# Fitting a nanobody to a DUF3887 protein

How does a binder cover hydrophobic side chains without stranding the charged groups beside them? The DUF3887 domain-containing protein of Synechococcus elongatus poses this problem at a site built from strands, helices and loops, where leucines and phenylalanines lie among acidic and basic residues. Our binder is a nanobody of 121 residues. Every structure and binding effect described here is a computational prediction, not a measurement.

Target sequence: MQTNTGQFRLRLLFNQQEQVVGYDLPDFVEPPEAVARNFVQALPKNQSLKARALLSPLLKTELFPQQVEQRWTTLQQRTGPFQQIVNVRNAGTEAGITLLLVEVRFRNADDSLFISLDGDNRITNVDFPENPRPN

Starting nanobody: QVQLVESGGGLVQAGGSLRLSCTASGYTLSNNYNAWYRQAPGKERELVAAIIGPGKTFYADSVKGRFTISRDNTKNTVSLQMDSLKPEDTAVYYCNAIDRKPLLLTSRHFWGQGTQVTVSS

Modelled complex:
Amino acid sequence: MQTNTGQFRLRLLFNQQEQVVGYDLPDFVEPPEAVARNFVQALPKNQSLKARALLSPLLKTELFPQQVEQRWTTLQQRTGPFQQIVNVRNAGTEAGITLLLVEVRFRNADDSLFISLDGDNRITNVDFPENPRPN
Amino acid sequence: QVQLVESGGGLVQAGGSLRLSCTASGYTLSNNYNAWYRQAPGKERELVAAIIGPGKTFYADSVKGRFTISRDNTKNTVSLQMDSLKPEDTAVYYCNAIDRKPLLLTSRHFWGQGTQVTVSS
């Protein structure tokens, strides 16, 4: 079942008598570009729960989300506030890691964030520019 | 200190070819993100082509099939071969290199000074 921009997977669980005993609640299976776009769009809206839900389980600890928020805040001290996503480009998958480039326009700068996804399209890393390019 | 120096720009007739080169000093380009951007007067800067990691490439739709990005790690150079040039390709072309530091959640971004490409009709 598909909704809006994603795909829906449902998995039934069976006991040894082949009777349905449950199901995994489905995750939306979104394209990598949509995952990266949704993550970056959540940052300026202070939607930490929504952004955190896109992270891989290993990164949902409080430490990594705090680092992401800290880097985002620090970036905007130099770029001014986020204005829009200009483009999202999929650079391909190597060794199970998909790399996305998200081009972002800020009031005083344009630059790209790198977002790494695992095989389930969950975020495993984000790279913020240290010296963003003034526009 | 890191410097990116572009060369190979100039004036060319429509249908012609140019080869841009970007040589890095103080920084090794291999296995990193390298790209060419362009900006025409009155227009926003746009990505033209990129080469990532060991050699994955991608191109803007407007240049696919006409432009080829390549990297020579022994010469520390990224090149853009531009064939079948059109007047709308006229722009300043900028070399971009990005050094990712994933453990720090940062990247260092370097830009060249730009080289002018002018395609006459």

Numbering is sequential along each chain and follows no antibody scheme. At the outset, the binder's CDR1 and CDR2 rest on the target's strands, while CDR3 runs along target residues N125 to E130 and reaches a helix at R71. Each round mutates the running best, initially this starting design, and is compared with it.

## Round 1: Y33->F + F58->W + L104->I + S107->G

The predicted effect of these mutations is strongly negative. Originally, Y33 in CDR1 lies against target L101 and F114, and F58 in CDR2 against target R89. In CDR3, the backbone of L104 hydrogen-bonds to target R71, and that of S107 to the backbone of target F128 and E130. The variant cannot be placed reliably on the target, so no single mutation can be blamed.

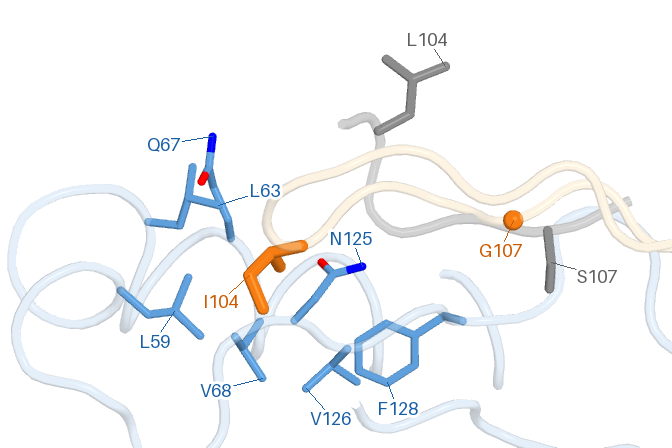
S107->G and L104->I near target Q67, V68 and F128, with old side chains gray, new ones orange and target residues blue. Dashes in these pictures mark polar contacts in a single prediction; the discussion ignores those that don't recur across predictions.

## Round 2: Y33->Q + K56->D + P102->I + H109->R

This set is predicted to impair binding severely, leaving the starting design in place. It removes the ring that covers target L101 and F114 and reverses the charge of K56, beside target A91. It also alters P102, whose backbone bonds to target N125, and H109, which bonds to target D111. No trustworthy complex emerges, so the cause stays open.

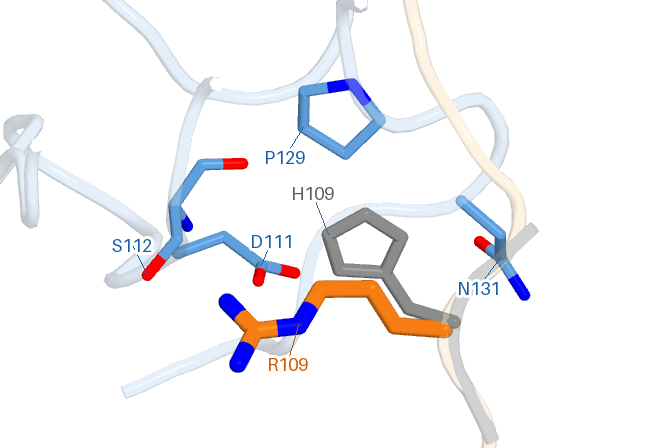
H109->R beside target D111, S112, P129 and N131, with the variant laid onto the earlier design's pose.

## Round 3: F58->H + H109->R

The pair brings a predicted gain and becomes the running best. H58 keeps the contact with target R89 and adds a hydrogen bond to the backbone of target N90. R109 turns the hydrogen bond with target D111 into a salt bridge and also bonds to target S112 and N131. Elsewhere, binder K101 pairs with target E130.

Arginine's long, positive side chain plausibly suits this acidic neighborhood, although the pair shares the credit. H109->R also appears in round 2, a reminder that a combination says little about any one member.

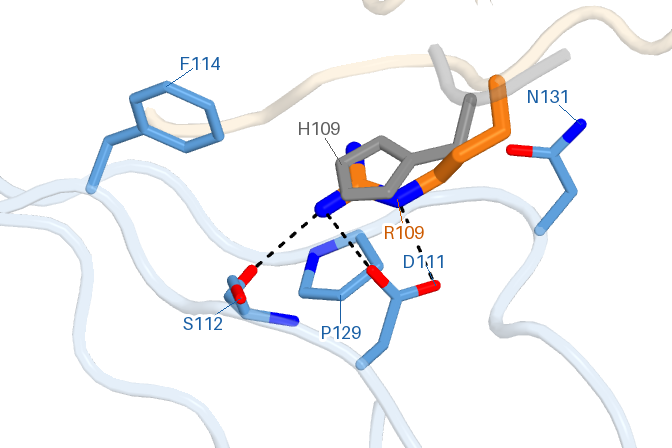
H109->R among target D111, S112, P129 and N131.

## Round 4: T106->N + S107->G + R108->G + R109->K

Rewriting this CDR3 stretch is computed to be highly unfavorable, and the nanobody settles in a different pose. T106 loses its hold on target R71 and E130, and the salt bridge from R108 to target E130 disappears. G107 now bonds to target R89, while K109 only grazes target A91. Adjacent glycines may leave the loop too flexible to keep its original backbone pairing.

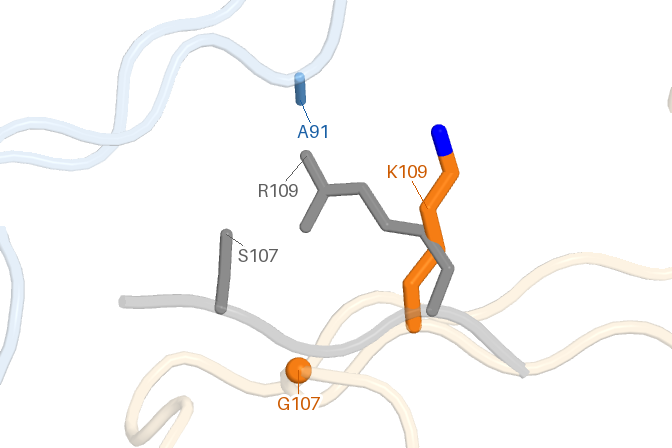
R109->K and S107->G with target A91, the old binder laid onto the new pose.

## Round 5: P54->L + K56->L

These CDR2 mutations produce a large predicted loss. P54 rests against target E94, whereas L54 makes a backbone hydrogen bond to it. L56 leaves target A91 for G92, T93 and E94. Meanwhile, binder I52 loses target L101, and R109 loses its packing against target N131. Leucine seems a poor match for this fairly polar stretch, and removing proline may also reshape the loop.

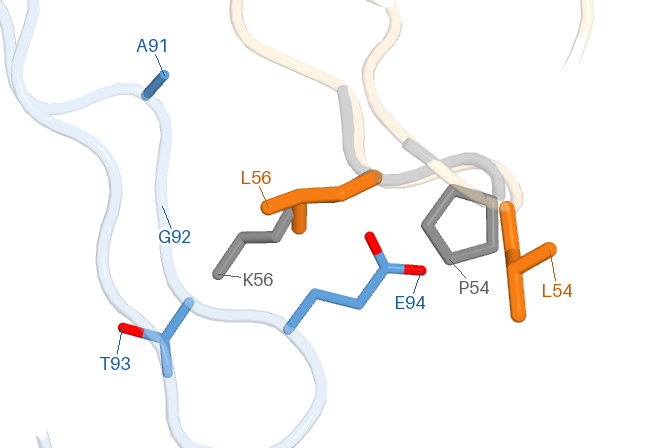
K56->L and P54->L along target A91 to E94, the old binder laid onto the new pose.

## Round 6: I52->F + K56->L

This variant is inferior by the score. I52 touches target A91 and L101, but the larger F52 retains only A91, and L56 again moves toward target G92 to E94. Binder H58 also loses its bond to target N90. Extra hydrophobic bulk may displace CDR2 instead of seating it more firmly.

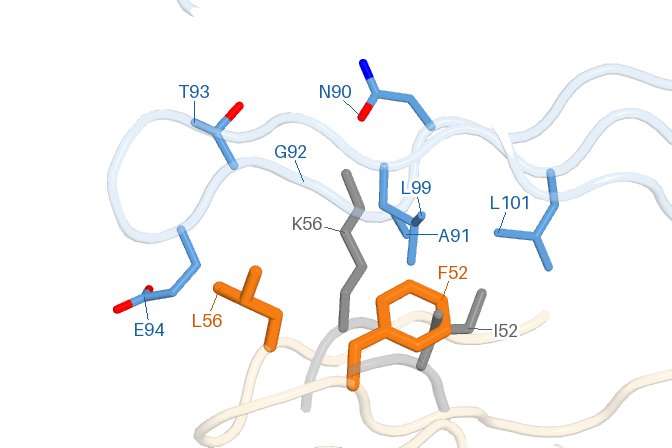
K56->L and I52->F near target A91, G92, E94 and L101.

## Round 7: I52->F + H58->Y + I98->V + K101->N

Together, the mutations are predicted to impair binding greatly. They alter the CDR2 residues facing target R89 to A91, shorten I98 where it meets target F114, and remove the charge that K101 offers target E130. With no dependable model of the complex, we cannot tell which matters most.

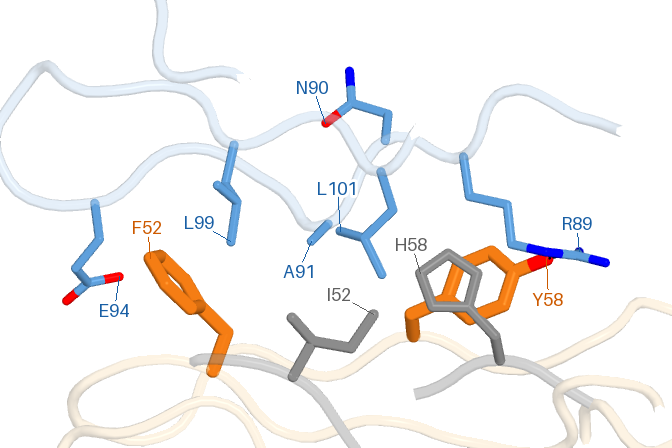
I52->F and H58->Y near target R89, N90, A91 and L101.

## Round 8: R109->G

The predicted effect is negative. Glycine keeps the backbone hydrogen bond to target N131 but gives up the salt bridge with D111, the bond to S112 and the packing against P129. Because this mutation comes alone, it indicates that the arginine side chain itself contributes.

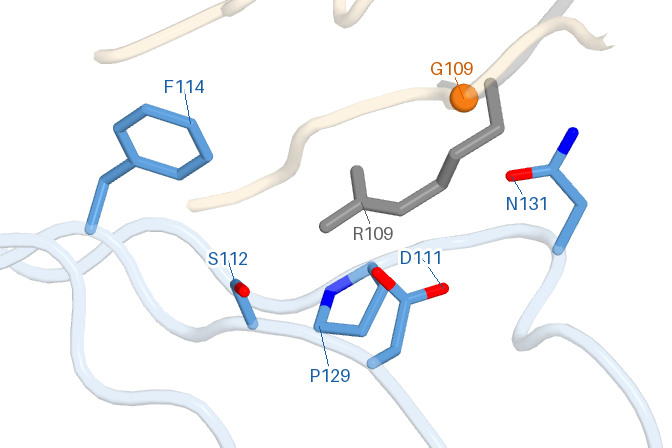
R109->G facing target D111, S112, P129 and N131.

## Round 9: S107->V

This single mutation is computed to be very unfavorable, and the variant has no well-defined placement. S107 pairs its backbone with target F128 and E130. Valine has the same backbone donor and acceptor, so the likely trouble is its branched side chain, which could crowd a segment lying close to the target.

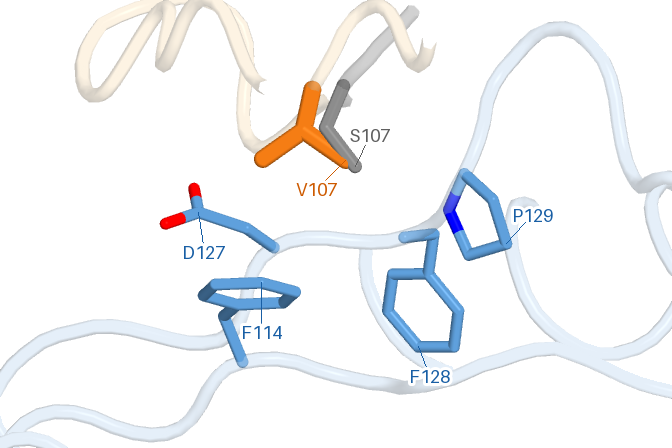
S107->V beside target F114, D127, F128 and P129.

## Round 10: K56->H

Histidine here gives a predicted loss. It keeps lysine's contact with target A91 and adds G92, yet in CDR3, L105 loses target R71, and R109 loses its bond to target S112 and its packing on P129. The local contacts do not explain the result, though a small shift of the whole binder might.

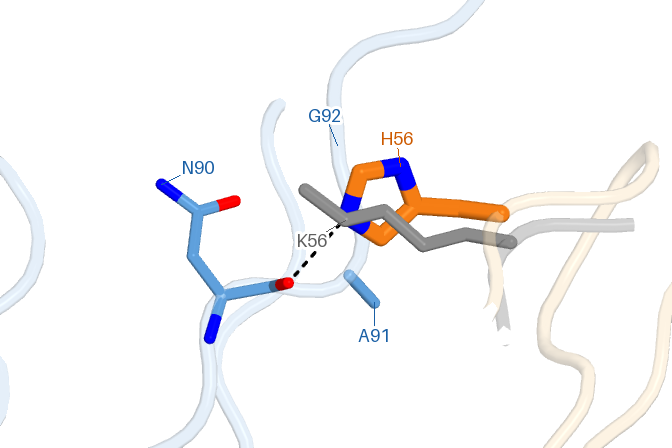
K56->H next to target N90, A91 and G92.

## Round 11: S107->L

The leucine variant is far inferior by the score. Serine's backbone pairing with target F128 and E130 gives way to a complex too uncertain to interpret. Leucine branches farther from the backbone than valine does, so the shared problem may be size, or the loss of serine's hydroxyl.

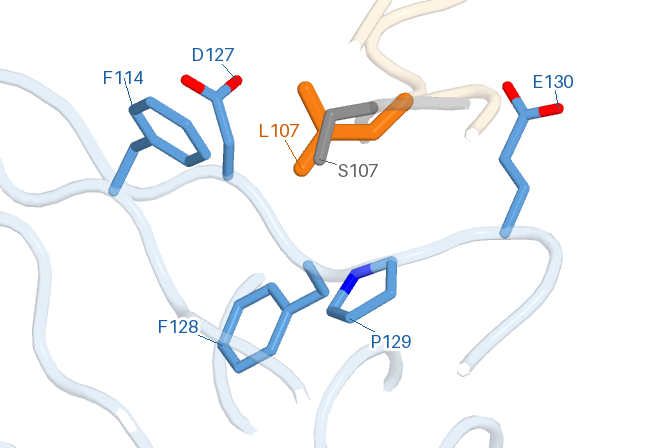
S107->L near target F114 and D127 to E130, with the variant laid onto the earlier design's pose.

## Round 12: R109->S

Serine at this position is predicted to impair binding. Like glycine, it preserves only the backbone bond to target N131, and binder I52 also loses target L101. Polarity alone appears insufficient: engaging target D111 probably takes arginine's reach and charge.

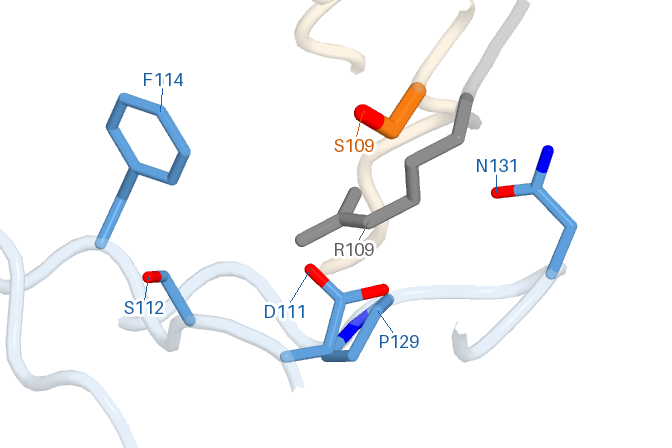
R109->S facing target D111, S112, P129 and N131.

## Round 13: R100->P + L104->E + L105->V + S107->Y

The result is a steep predicted loss, so the round 3 design remains the running best. R100 normally covers target L99 and F114 and forms a salt bridge with D127, which proline cannot do. L104 and L105 meet the target around R71, and tyrosine puts a large ring at position 107. No credible arrangement is found, and the effects cannot be separated.

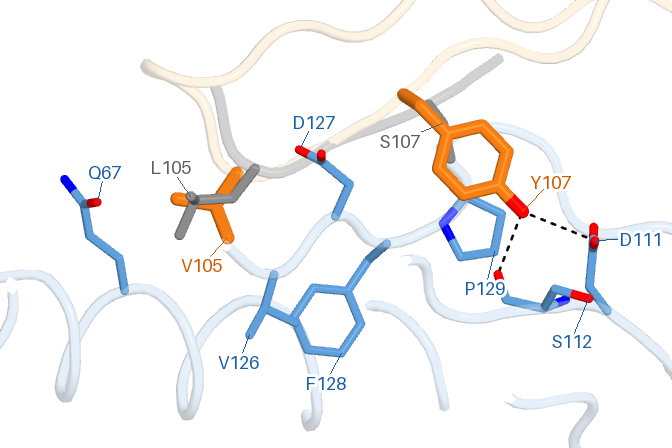
L105->V and S107->Y near target Q67, D111, S112 and V126 to P129.

## Round 14: H58->W + I98->Y + L105->F + R108->Y

The predicted effect is positive, and these mutations are carried forward. W58 stays against target R89 but forfeits the bond to N90. Y98 keeps isoleucine's contact with target F114 and adds hydrogen bonds to D111 and the backbone of S112, as suits a ring tipped with a hydroxyl.

F105 trades target F64, Q67 and V68 for L59 and N125, while retaining R71 and the backbone pairing with F128. Y108 exchanges a salt bridge to target E130 for packing against E130 and P132. Binder K101 loses its salt bridge too, while T106 gains a hydrogen bond to target R71. Aromatic coverage and new hydrogen bonds may outweigh the lost charge pairs, but no mutation is tested alone.

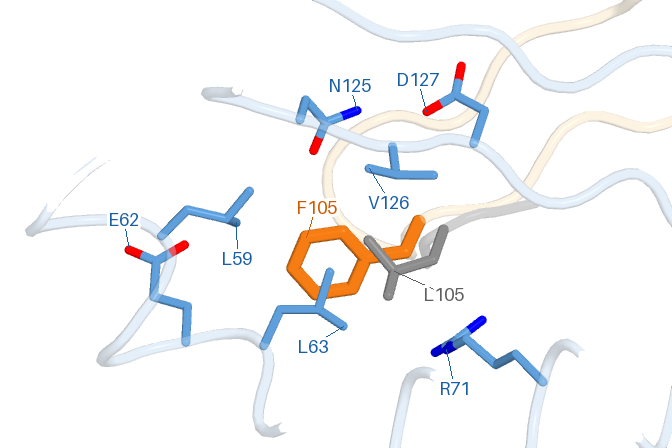
L105->F among target L59, E62, L63, R71 and N125.

## Round 15: L103->R

This mutation is computed to be favorable and is kept. Neither leucine nor arginine makes a persistent contact with the target from this CDR3 position, so the contacts leave the gain unexplained. Arginine may simply suit an exposed position better.

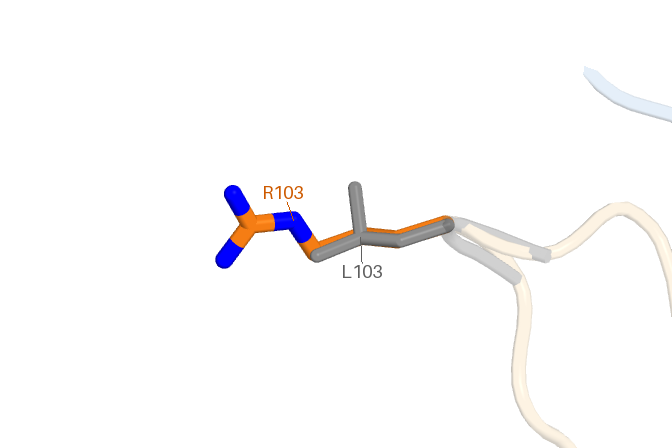
L103->R, with no target residue close enough to be drawn.

## The final design

The round 15 design is the overall best. It carries F58->W + I98->Y + L103->R + L105->F + R108->Y + H109->R, is far superior to the start by the score, and has a confidently predicted interface.

Final nanobody: QVQLVESGGGLVQAGGSLRLSCTASGYTLSNNYNAWYRQAPGKERELVAAIIGPGKTWYADSVKGRFTISRDNTKNTVSLQMDSLKPEDTAVYYCNAYDRKPRLFTSYRFWGQGTQVTVSS

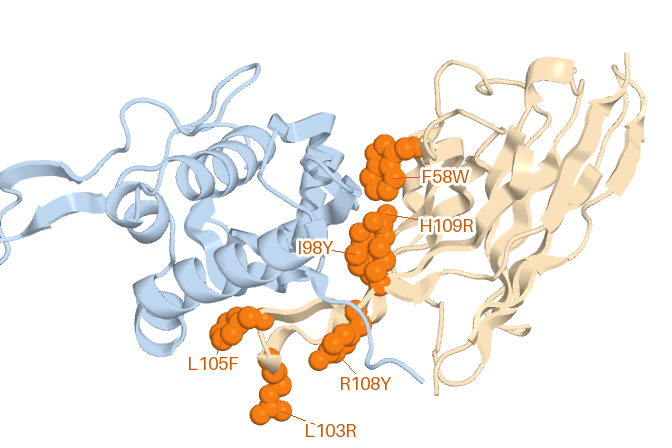
The whole final complex, with the target pale blue, the binder pale orange and side chains that differ from the start as orange spheres.

## What this target wants from a binder

The predictions favor a CDR3 that pairs its backbone with target F128 and E130 through binder positions 105 and 107. Serine is preferred at 107, where valine and leucine each cause a large predicted loss. Arginine at 109 supplies a long, positive partner for target D111, which glycine and serine cannot replace.

Around this core, the best model covers the target's L99, L101 and F114 patch with binder Y33, I52, Y98 and R100. Y98 and R100 also carry polar tips for target D111 and D127. Binder F105 lies against target L59, L63 and R71, W58 against R89, and Y108 against P132, although these rings are supported only as a group. Position 103 favors arginine over leucine without any steady contact.

The predictions argue against bulk at 107, short side chains at 109 and, on evidence from combinations only, glycines within the paired stretch or phenylalanine at 52. They also favor keeping K56, since every variant that replaces it is predicted to bind less well.